User: A lone tryptophan marks this site on the bacterial nucleoside diphosphate kinase regulator. How does my minibinder meet it?

Target: MDPQTTMTSAKRRLRTPKIVISSDYLARIEALAENAMYRNPSLAQKLLKEVARARIAKADKMPETAVSIGSTVTYRDEDTAQEIRIVLVFPSDADISQRKVSLMTPIGVALLGLSQGDSFHWETIDKQHRTLTVLNVSQPDQPETKGS

Starting binder: SSEEEKLVEILAKLVQGYFGFDDKKKIKRILREVLNDPERKKKLYEIAEEIEEVKEKYGSGEISEEEYEFLFDKAMMKMWVLLEEVLEEEEENQ

A model of the two together, with the target as the first chain:
């Protein structure tokens, strides 16, 4: 069975690996989703579902390739071929001039839990398709070479 | 113009609500810069028409809520790309 046949079954996010959430952020993410339930139940439910199955890790154990709060994410919208760079943040830190986009947006929730090379697929009843592919993830504390 | 400022106000509210930004003044400034470039202005008007059509189809029942959310999200990300182009250009001119 080749990889593309396997990836066909993965077009639904429910089949992606569990996301890893830093223990530093877990309670805030849960509260955010709960507070959003009334205004945007679809988005809040998607976020809570991912959080409920997530693995919890200390900050120093977070994978370098995982999208988390503070990550700079470059992704390609395969429908338009546009490459987009955002910084994923909590809503209170959202700032258009710094490209900081809130987790509580459709794009933010979709990106949380993806890794470099992953794609997120939408499919509607009328067979409309949209695919976003993560090209790069960098973390705010990315190591630098220090004259070693 | 008065027509352009009405469009800026409408689009700034949409951008603010969709992305959760609290500073509408920054959004308006960026949108005015979009309108100052003829090619970006054309794209902005095309996006605005797209949003209006999606809203009209949803309001008339022609498309479902799922289709509305899908199409609206797509249009808003086109808007984001346009705004980001202005921001990147400003950073290059610092």
């Amino acid at each position: 069975m080749d990889p593309q046949t396997t990836m066909t079954s993965a077009k639904r996010r429910l089949r992606t690996p569990k996301i890893v959430i830093s223990s530093d952020y877990l309670a805030r993410i849960e509260a955010l989703a709960e507070n959003a339930m009334y205004r945007n139940p679809s988005l809040a439910q998607k976020l809570l579902k991912e959080v409920a199955r997530a693995r919890i890790a200390k900050a120093d154990k977070m994978p370098e390739t995982a999208v988390s709060i503070g990550s700079t994410v470059t992704y390609r919208d395969e429908d338009t071929a546009q490459e987009i760079r955002i910084v994923l943040v909590f809503p209170s830190d959202a700032d258009i001039s710094q490209r900081k986009v809130s987790l509580m947006t459709p794009i933010g929730v979709a990106l949380l839990g993806l890794s470099q090379g992953d794609s997120f697929h939408w499919e509607t009843i009328d067979k409309q398709h949209r695919t976003l592919t993560v090209l790069n993830v960098s973390q705010p504390d990315q190591p630098e070479t220090k004259g070693s | 113009s008065s027509e352009e400022e009405k469009l800026v106000e409408i689009l700034a509210k949409l951008v603010q609500g969709y992305f959760g930004f609290d500073d509408k003044k920054k959004i308006k400034r960026i949108l005015r810069e979009v309108l100052n470039d003829p090619e970006r202005k054309k794209k902005l008007y095309e996006i605005a028409e797209e949003i209006e059509e999606v809203k009209e189809k949803y309001g008339s029942g022609e498309i479902s809520e799922e289709e509305y959310e899908f199409l609206f999200d797509k249009a808003m990300m086109k808007m984001w790309v346009l705004l980001e182009e202005v921001l990147e250009e400003e950073e290059e001119n610092q």

Expert: Structures and outcomes here are computed rather than measured, so each change in binding is a prediction. The binder's fourth helix rests Phe70 on target Trp122 and Trp80 on target Ile86 and Val101, while binder Phe21 meets the target's Ile96 loop.

User: Would the binder's Glu66→Val/Glu67→Lys/Glu91→Trp variant be preferred over the start?

Expert: No, the start is predicted to bind better. Lys67 removes a like-charge pairing with target Asp126, and Val66 still touches target Thr124. Trp91, however, gives up the salt bridge to target Arg99, which may outweigh that relief.

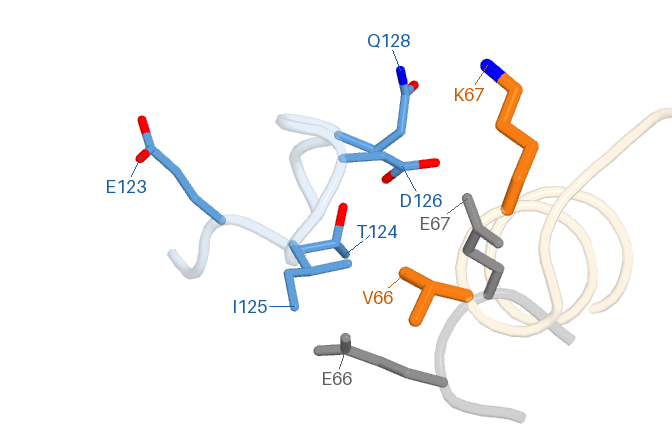
Glu66→Val/Glu67→Lys near target Thr124 and Asp126, with old side chains gray, new ones orange and target residues blue. Throughout, dashed lines are the polar contacts of just the one model drawn; the discussion ignores those that don't recur across predictions.

User: How does Glu66→Phe/Phe70→Tyr/Lys74→Ser alter recognition?

Expert: Predicted recognition worsens. Position 66 moves from target Thr124 to Ile125, and Tyr70 keeps target Trp122 but loses Gln128 and His129. Ser74, like the lysine, only grazes target Arg130. No single swap can be blamed.

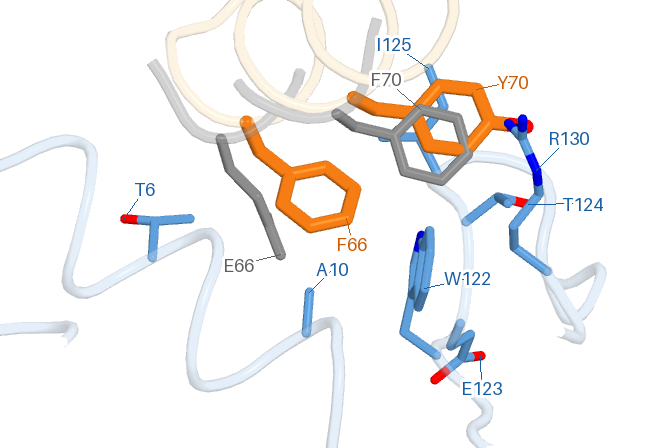
Glu66→Phe/Phe70→Tyr beside target Trp122, Thr124 and Ile125.

User: Does it bind better with Tyr18→Trp/Phe21→Trp/Glu66→Gly/Met77→Lys?

Expert: No, predicted binding is far worse, with no reliable placement. Tyr18, in the first helix, lay on target Pro106, and loop residue Phe21 on target Ala94, Asp95 and Ile96. Two bulkier rings might not fit there.

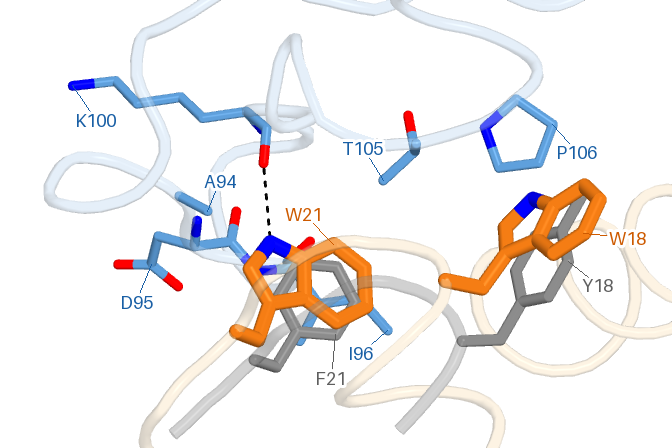
Tyr18→Trp/Phe21→Trp near target Ile96 and Pro106.

User: Would Phe21→Asn/Asp73→Val/Lys74→His be preferred?

Expert: No, the start is expected to bind far better, and the variant's position is uncertain. Asn21 puts a small polar group where a ring covered target Ile96, plausibly costing hydrophobic contact. Asp73, formerly against target Pro106, also changes.

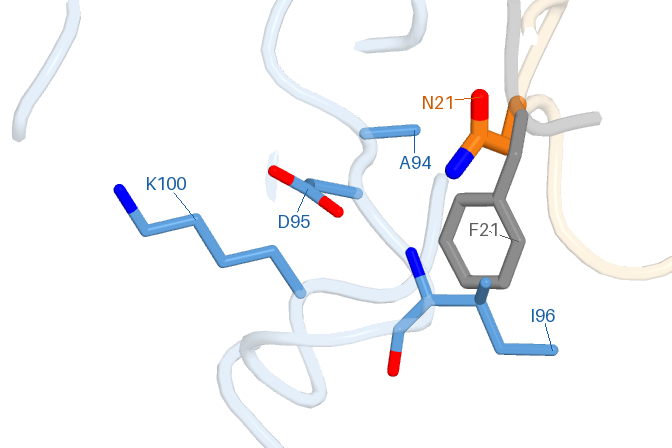
Phe21→Asn beside target Ala94, Asp95 and Ile96.

User: What does Lys26→Asn/Met77→Arg/Trp80→Gly/Glu91→Gln do to recognition?

Expert: Modelled recognition worsens greatly, leaving no dependable complex. Gly80 deletes the ring that covered target Ile86, Ile96, Arg99 and Val101. The charges that paired with target Asp95 and Arg99 also go, so both packing and electrostatics probably suffer.

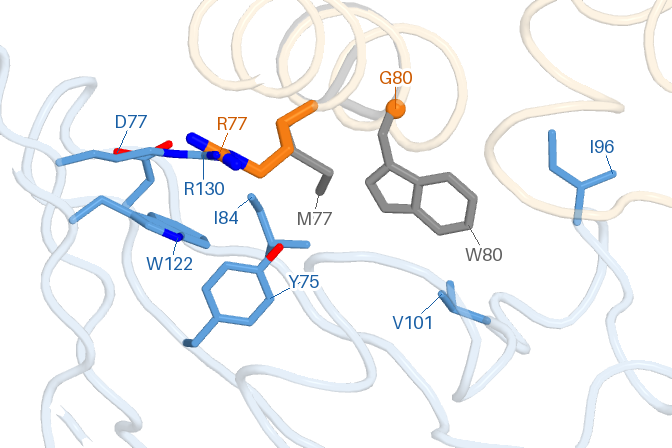
Met77→Arg/Trp80→Gly laid onto the earlier pose, near target Ile84, Ile96 and Val101.

User: Is binding better with Met77→Phe/Lys78→Pro/Leu87→Ile?

Expert: Yes, it is predicted to be better, and this becomes the current lead. Met77 only brushed the target's strands, whereas Phe77 lies against their Tyr75, Arg76, Asp77, Gln82, Glu83, Ile84 and Leu132. Pro78 grazes target Gln82, and Ile87 keeps target Ile96 but leaves Ser97. Binder Phe19 also gains a backbone hydrogen bond with target Ser102. A flat, rigid ring filling a partly hydrophobic patch is a likely explanation, though the trial does not isolate it.

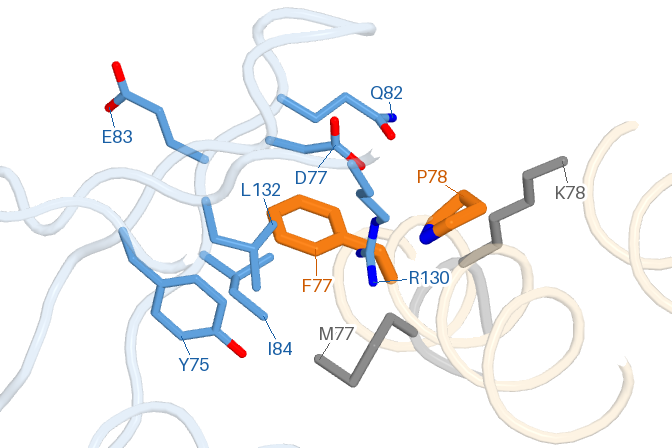
Met77→Phe/Lys78→Pro with target Tyr75, Gln82, Ile84 and Leu132.

User: Would Gly20→Ile/Phe70→Met/Asp73→Asn/Leu83→Phe be preferred over the current lead?

Expert: No, the lead is predicted to bind far better. The variant cannot be placed reliably. Met70 removes the ring against target Trp122, and Ile20 may strain the binder's loop, but both explanations are conjecture.

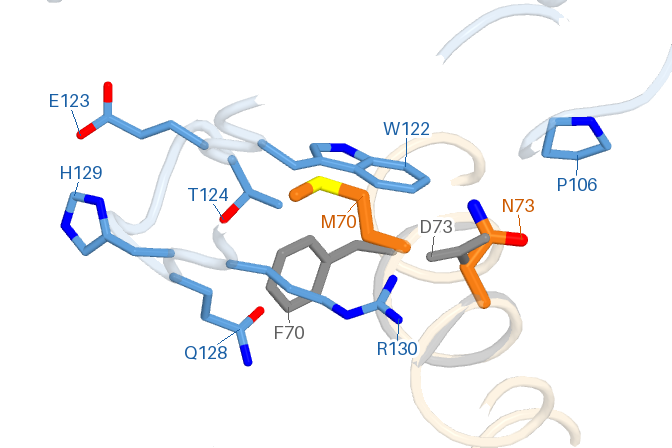
Phe70→Met/Asp73→Asn laid onto the earlier pose, near target Trp122 and Arg130.

User: How does Phe21→Trp/Phe70→Thr/Leu83→Met/Ile87→Val alter recognition?

Expert: Predicted recognition falls sharply, and no trustworthy arrangement emerges. Three swaps reshape the side chains around target Ile96, while Thr70 is probably too small to cover target Trp122 through Arg130 as phenylalanine did.

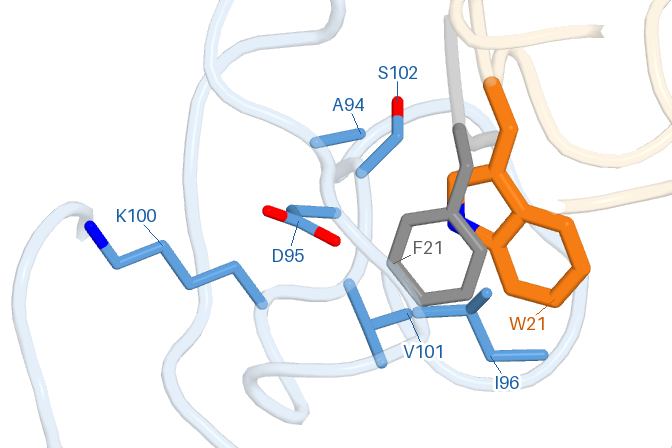
Phe21→Trp near target Ile96 and Val101.

User: Does it bind better with Ile27→Glu/Glu67→Asp/Glu84→Arg?

Expert: No, computed binding is far worse, and the binder shifts. In the second helix, Glu27 loses isoleucine's contact with target Ile96. Arg84 hydrogen-bonds to the target's loop backbone but replaces a salt bridge to target Arg99 with likely repulsion. Asp67 has no lasting contact.

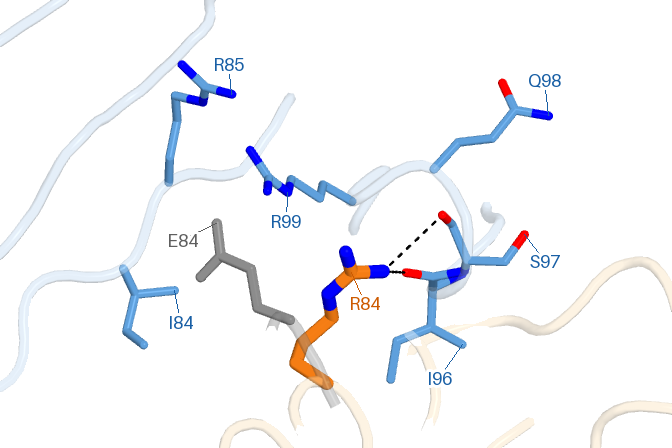
Glu84→Arg near target Ile96, Ser97 and Arg99.

User: Would Phe21→Leu/Glu66→Arg/Phe77→His be favored?

Expert: No, the current lead is expected to bind far better. Leu21 keeps only Ile96 of its target partners, and Arg66 leaves target Thr124. His77 hydrogen-bonds to target Tyr75 and Arg130 but covers less of the strands. The new polar bonds apparently cannot repay the combined loss of packing.

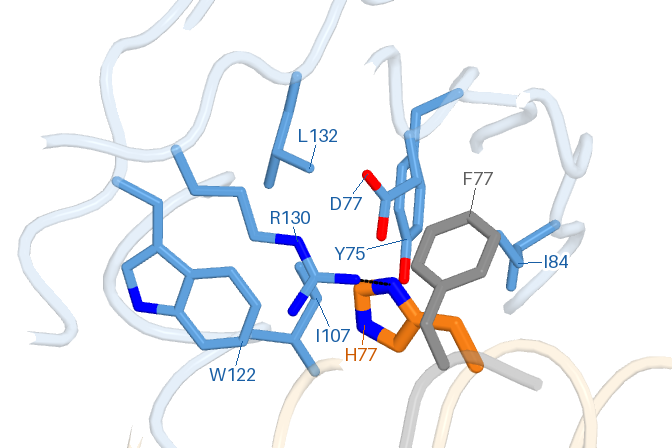
Phe77→His among target Tyr75, Ile84 and Arg130.

User: How does Ile30→Val/Glu66→Gln/Leu83→Met affect recognition?

Expert: It is predicted to worsen greatly. The shorter Val30 no longer reaches target Ile96, although Met83 now does, and Gln66 leaves target Thr124. Binder Phe77 also loses some packing. These modest changes hardly explain so large a drop.

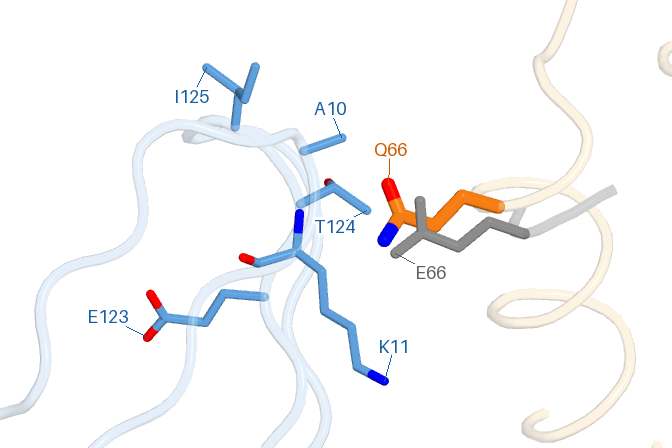
Glu66→Gln near target Thr124 and Ile125.

User: Is binding better with Val34→Ile/Phe77→Ile/Trp80→Tyr/Glu84→Asp?

Expert: No, predicted binding is worse. Ile77 retains only target Asp77 and Ile84, and Tyr80 loses target Ile96, Arg99 and Val101. Asp84 keeps the bridge to target Arg99, and Ile34 stays outside the interface. Smaller side chains at 77 and 80 seem to underfill the surface.

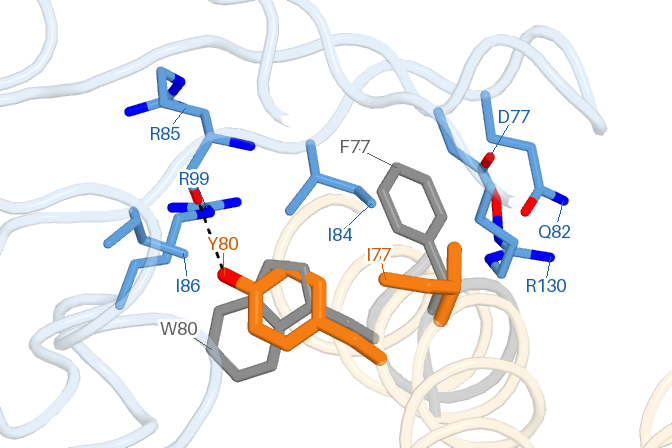
Phe77→Ile/Trp80→Tyr beside target Asp77, Ile84 and Ile86.

User: Would Phe19→Pro/Lys26→Arg/Phe77→Asp be preferred?

Expert: No, the current lead is modelled to bind far better, and the variant has no credible placement. Proline could distort the backbone that bonded to target Ser102, while binder Asp77 would bring negative charge toward the target's own Asp77.

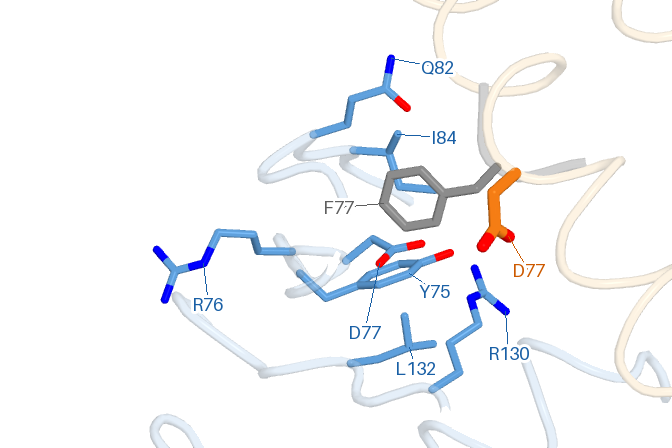
Phe77→Asp laid onto the earlier pose, near target Tyr75, Asp77 and Ile84.

User: How does Asp22→Asn/Glu66→Asp/Phe70→Tyr/Glu84→Asp alter recognition?

Expert: Predicted recognition improves, and all four swaps join the current lead. Loop residue Asp22 merely skimmed target Ser92, whereas Asn22, whose amide can donate hydrogen bonds, engages the backbone of target Pro91, Ser92 and Ala94. Tyr70 leaves target Trp122 but hydrogen-bonds to the backbone of target His129. Asp66 loosens from target Thr124, and Asp84 still pairs with target Arg99. Tyr70 and Asp84 both appeared in losing trials, which hints at Asn22 without isolating it.

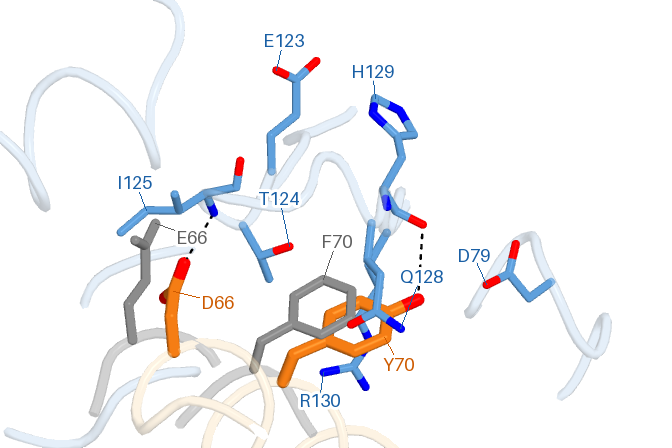
Glu66→Asp/Phe70→Tyr near target Thr124, His129 and Arg130.

User: Does it bind better with Ile27→Val/Glu67→Met/Asp73→Gly?

Expert: No, predicted binding is about the same, so the current lead stays. Val27 still reaches target Ile96, and Met67 replaces a like-charge pairing with packing against target Asp126 and Gln128. Gly73 trades target Trp122 for a backbone hydrogen bond to target Arg130. Gains and losses may cancel.

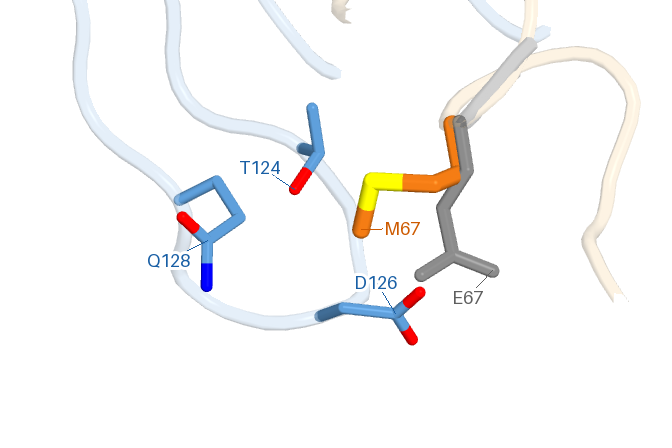
Glu67→Met beside target Asp126 and Gln128.

User: Would Phe19→Tyr/Lys26→Arg/Tyr70→His/Pro78→Ile be favored?

Expert: No, the current lead is expected to bind far better. Tyr19 loses the backbone bond to target Ser102, and Arg26 keeps target Asp95 but not Ser97. His70 holds only target Thr124, and Ile78 makes no stable contact. Several anchors appear to loosen together.

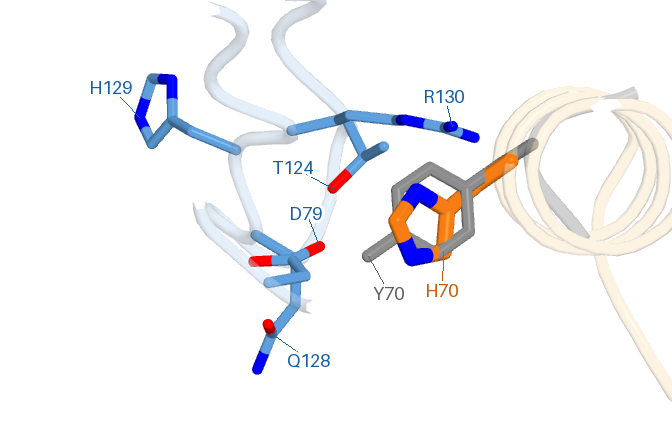
Tyr70→His near target Thr124, His129 and Arg130.

User: What does Glu65→Asp/Glu67→Asp/Ile87→Gln/Glu88→Tyr do to recognition?

Expert: Computed recognition becomes far worse. Gln87 still touches target Ile96 and adds a hydrogen bond to its backbone, while the other swaps make little contact. Binder Phe77 slips from target Tyr75 and Gln82, but the swapped residues' own contacts do not explain the result.

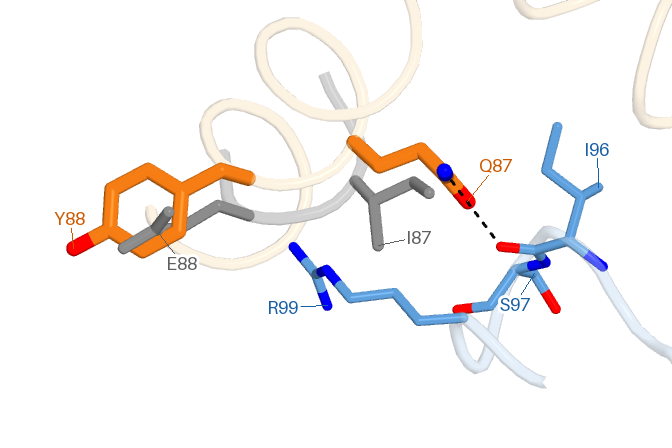
Ile87→Gln/Glu88→Tyr near target Ile96 and Arg99.

User: Which design comes out best?

Expert: The one carrying Asp22→Asn/Glu66→Asp/Phe70→Tyr/Met77→Phe/Lys78→Pro/Glu84→Asp/Leu87→Ile. It is predicted to bind far better than the start, with a confidently modelled interface.

Final binder: SSEEEKLVEILAKLVQGYFGFNDKKKIKRILREVLNDPERKKKLYEIAEEIEEVKEKYGSGEISEDEYEYLFDKAMFPMWVLLDEVIEEEEENQ

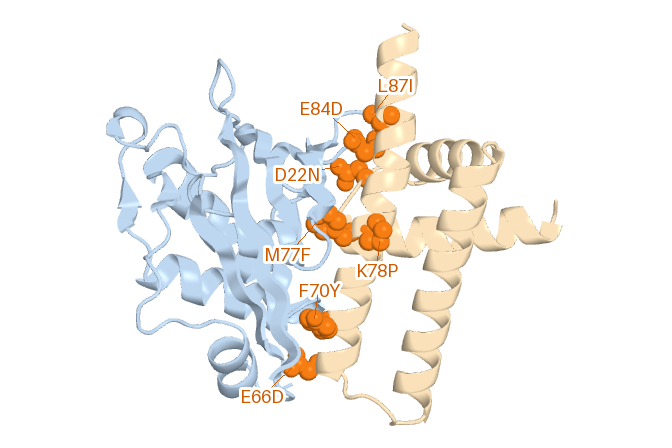
The final complex, target pale blue and binder pale orange, with changed side chains as orange spheres.

User: What does this target want from a binder?

Expert: The predictions favor aromatic rings along the fourth helix: Phe77 over target Tyr75, Ile84 and Leu132, Trp80 spanning target Ile84 to Arg99, and tyrosine or phenylalanine at 70 by target Thr124 and Arg130. Around target Ile96, they favor the binder's hydrophobic Phe21, Ile27, Ile30 and Ile87, with valine apparently tolerated at 27.

Polar contacts frame that packing. Binder Asn22 bonds to the target's loop backbone, Phe19 uses its backbone to hold target Ser102, Lys26 pairs with target Asp95, and acids at 84 and 91 pair with target Arg99.

Designs fare worse when they replace Phe21, shrink the rings at 70, 77 or 80, put charge at 77, or face target Arg99 with another arginine. Because every trial combines swaps, each of these preferences remains an inference.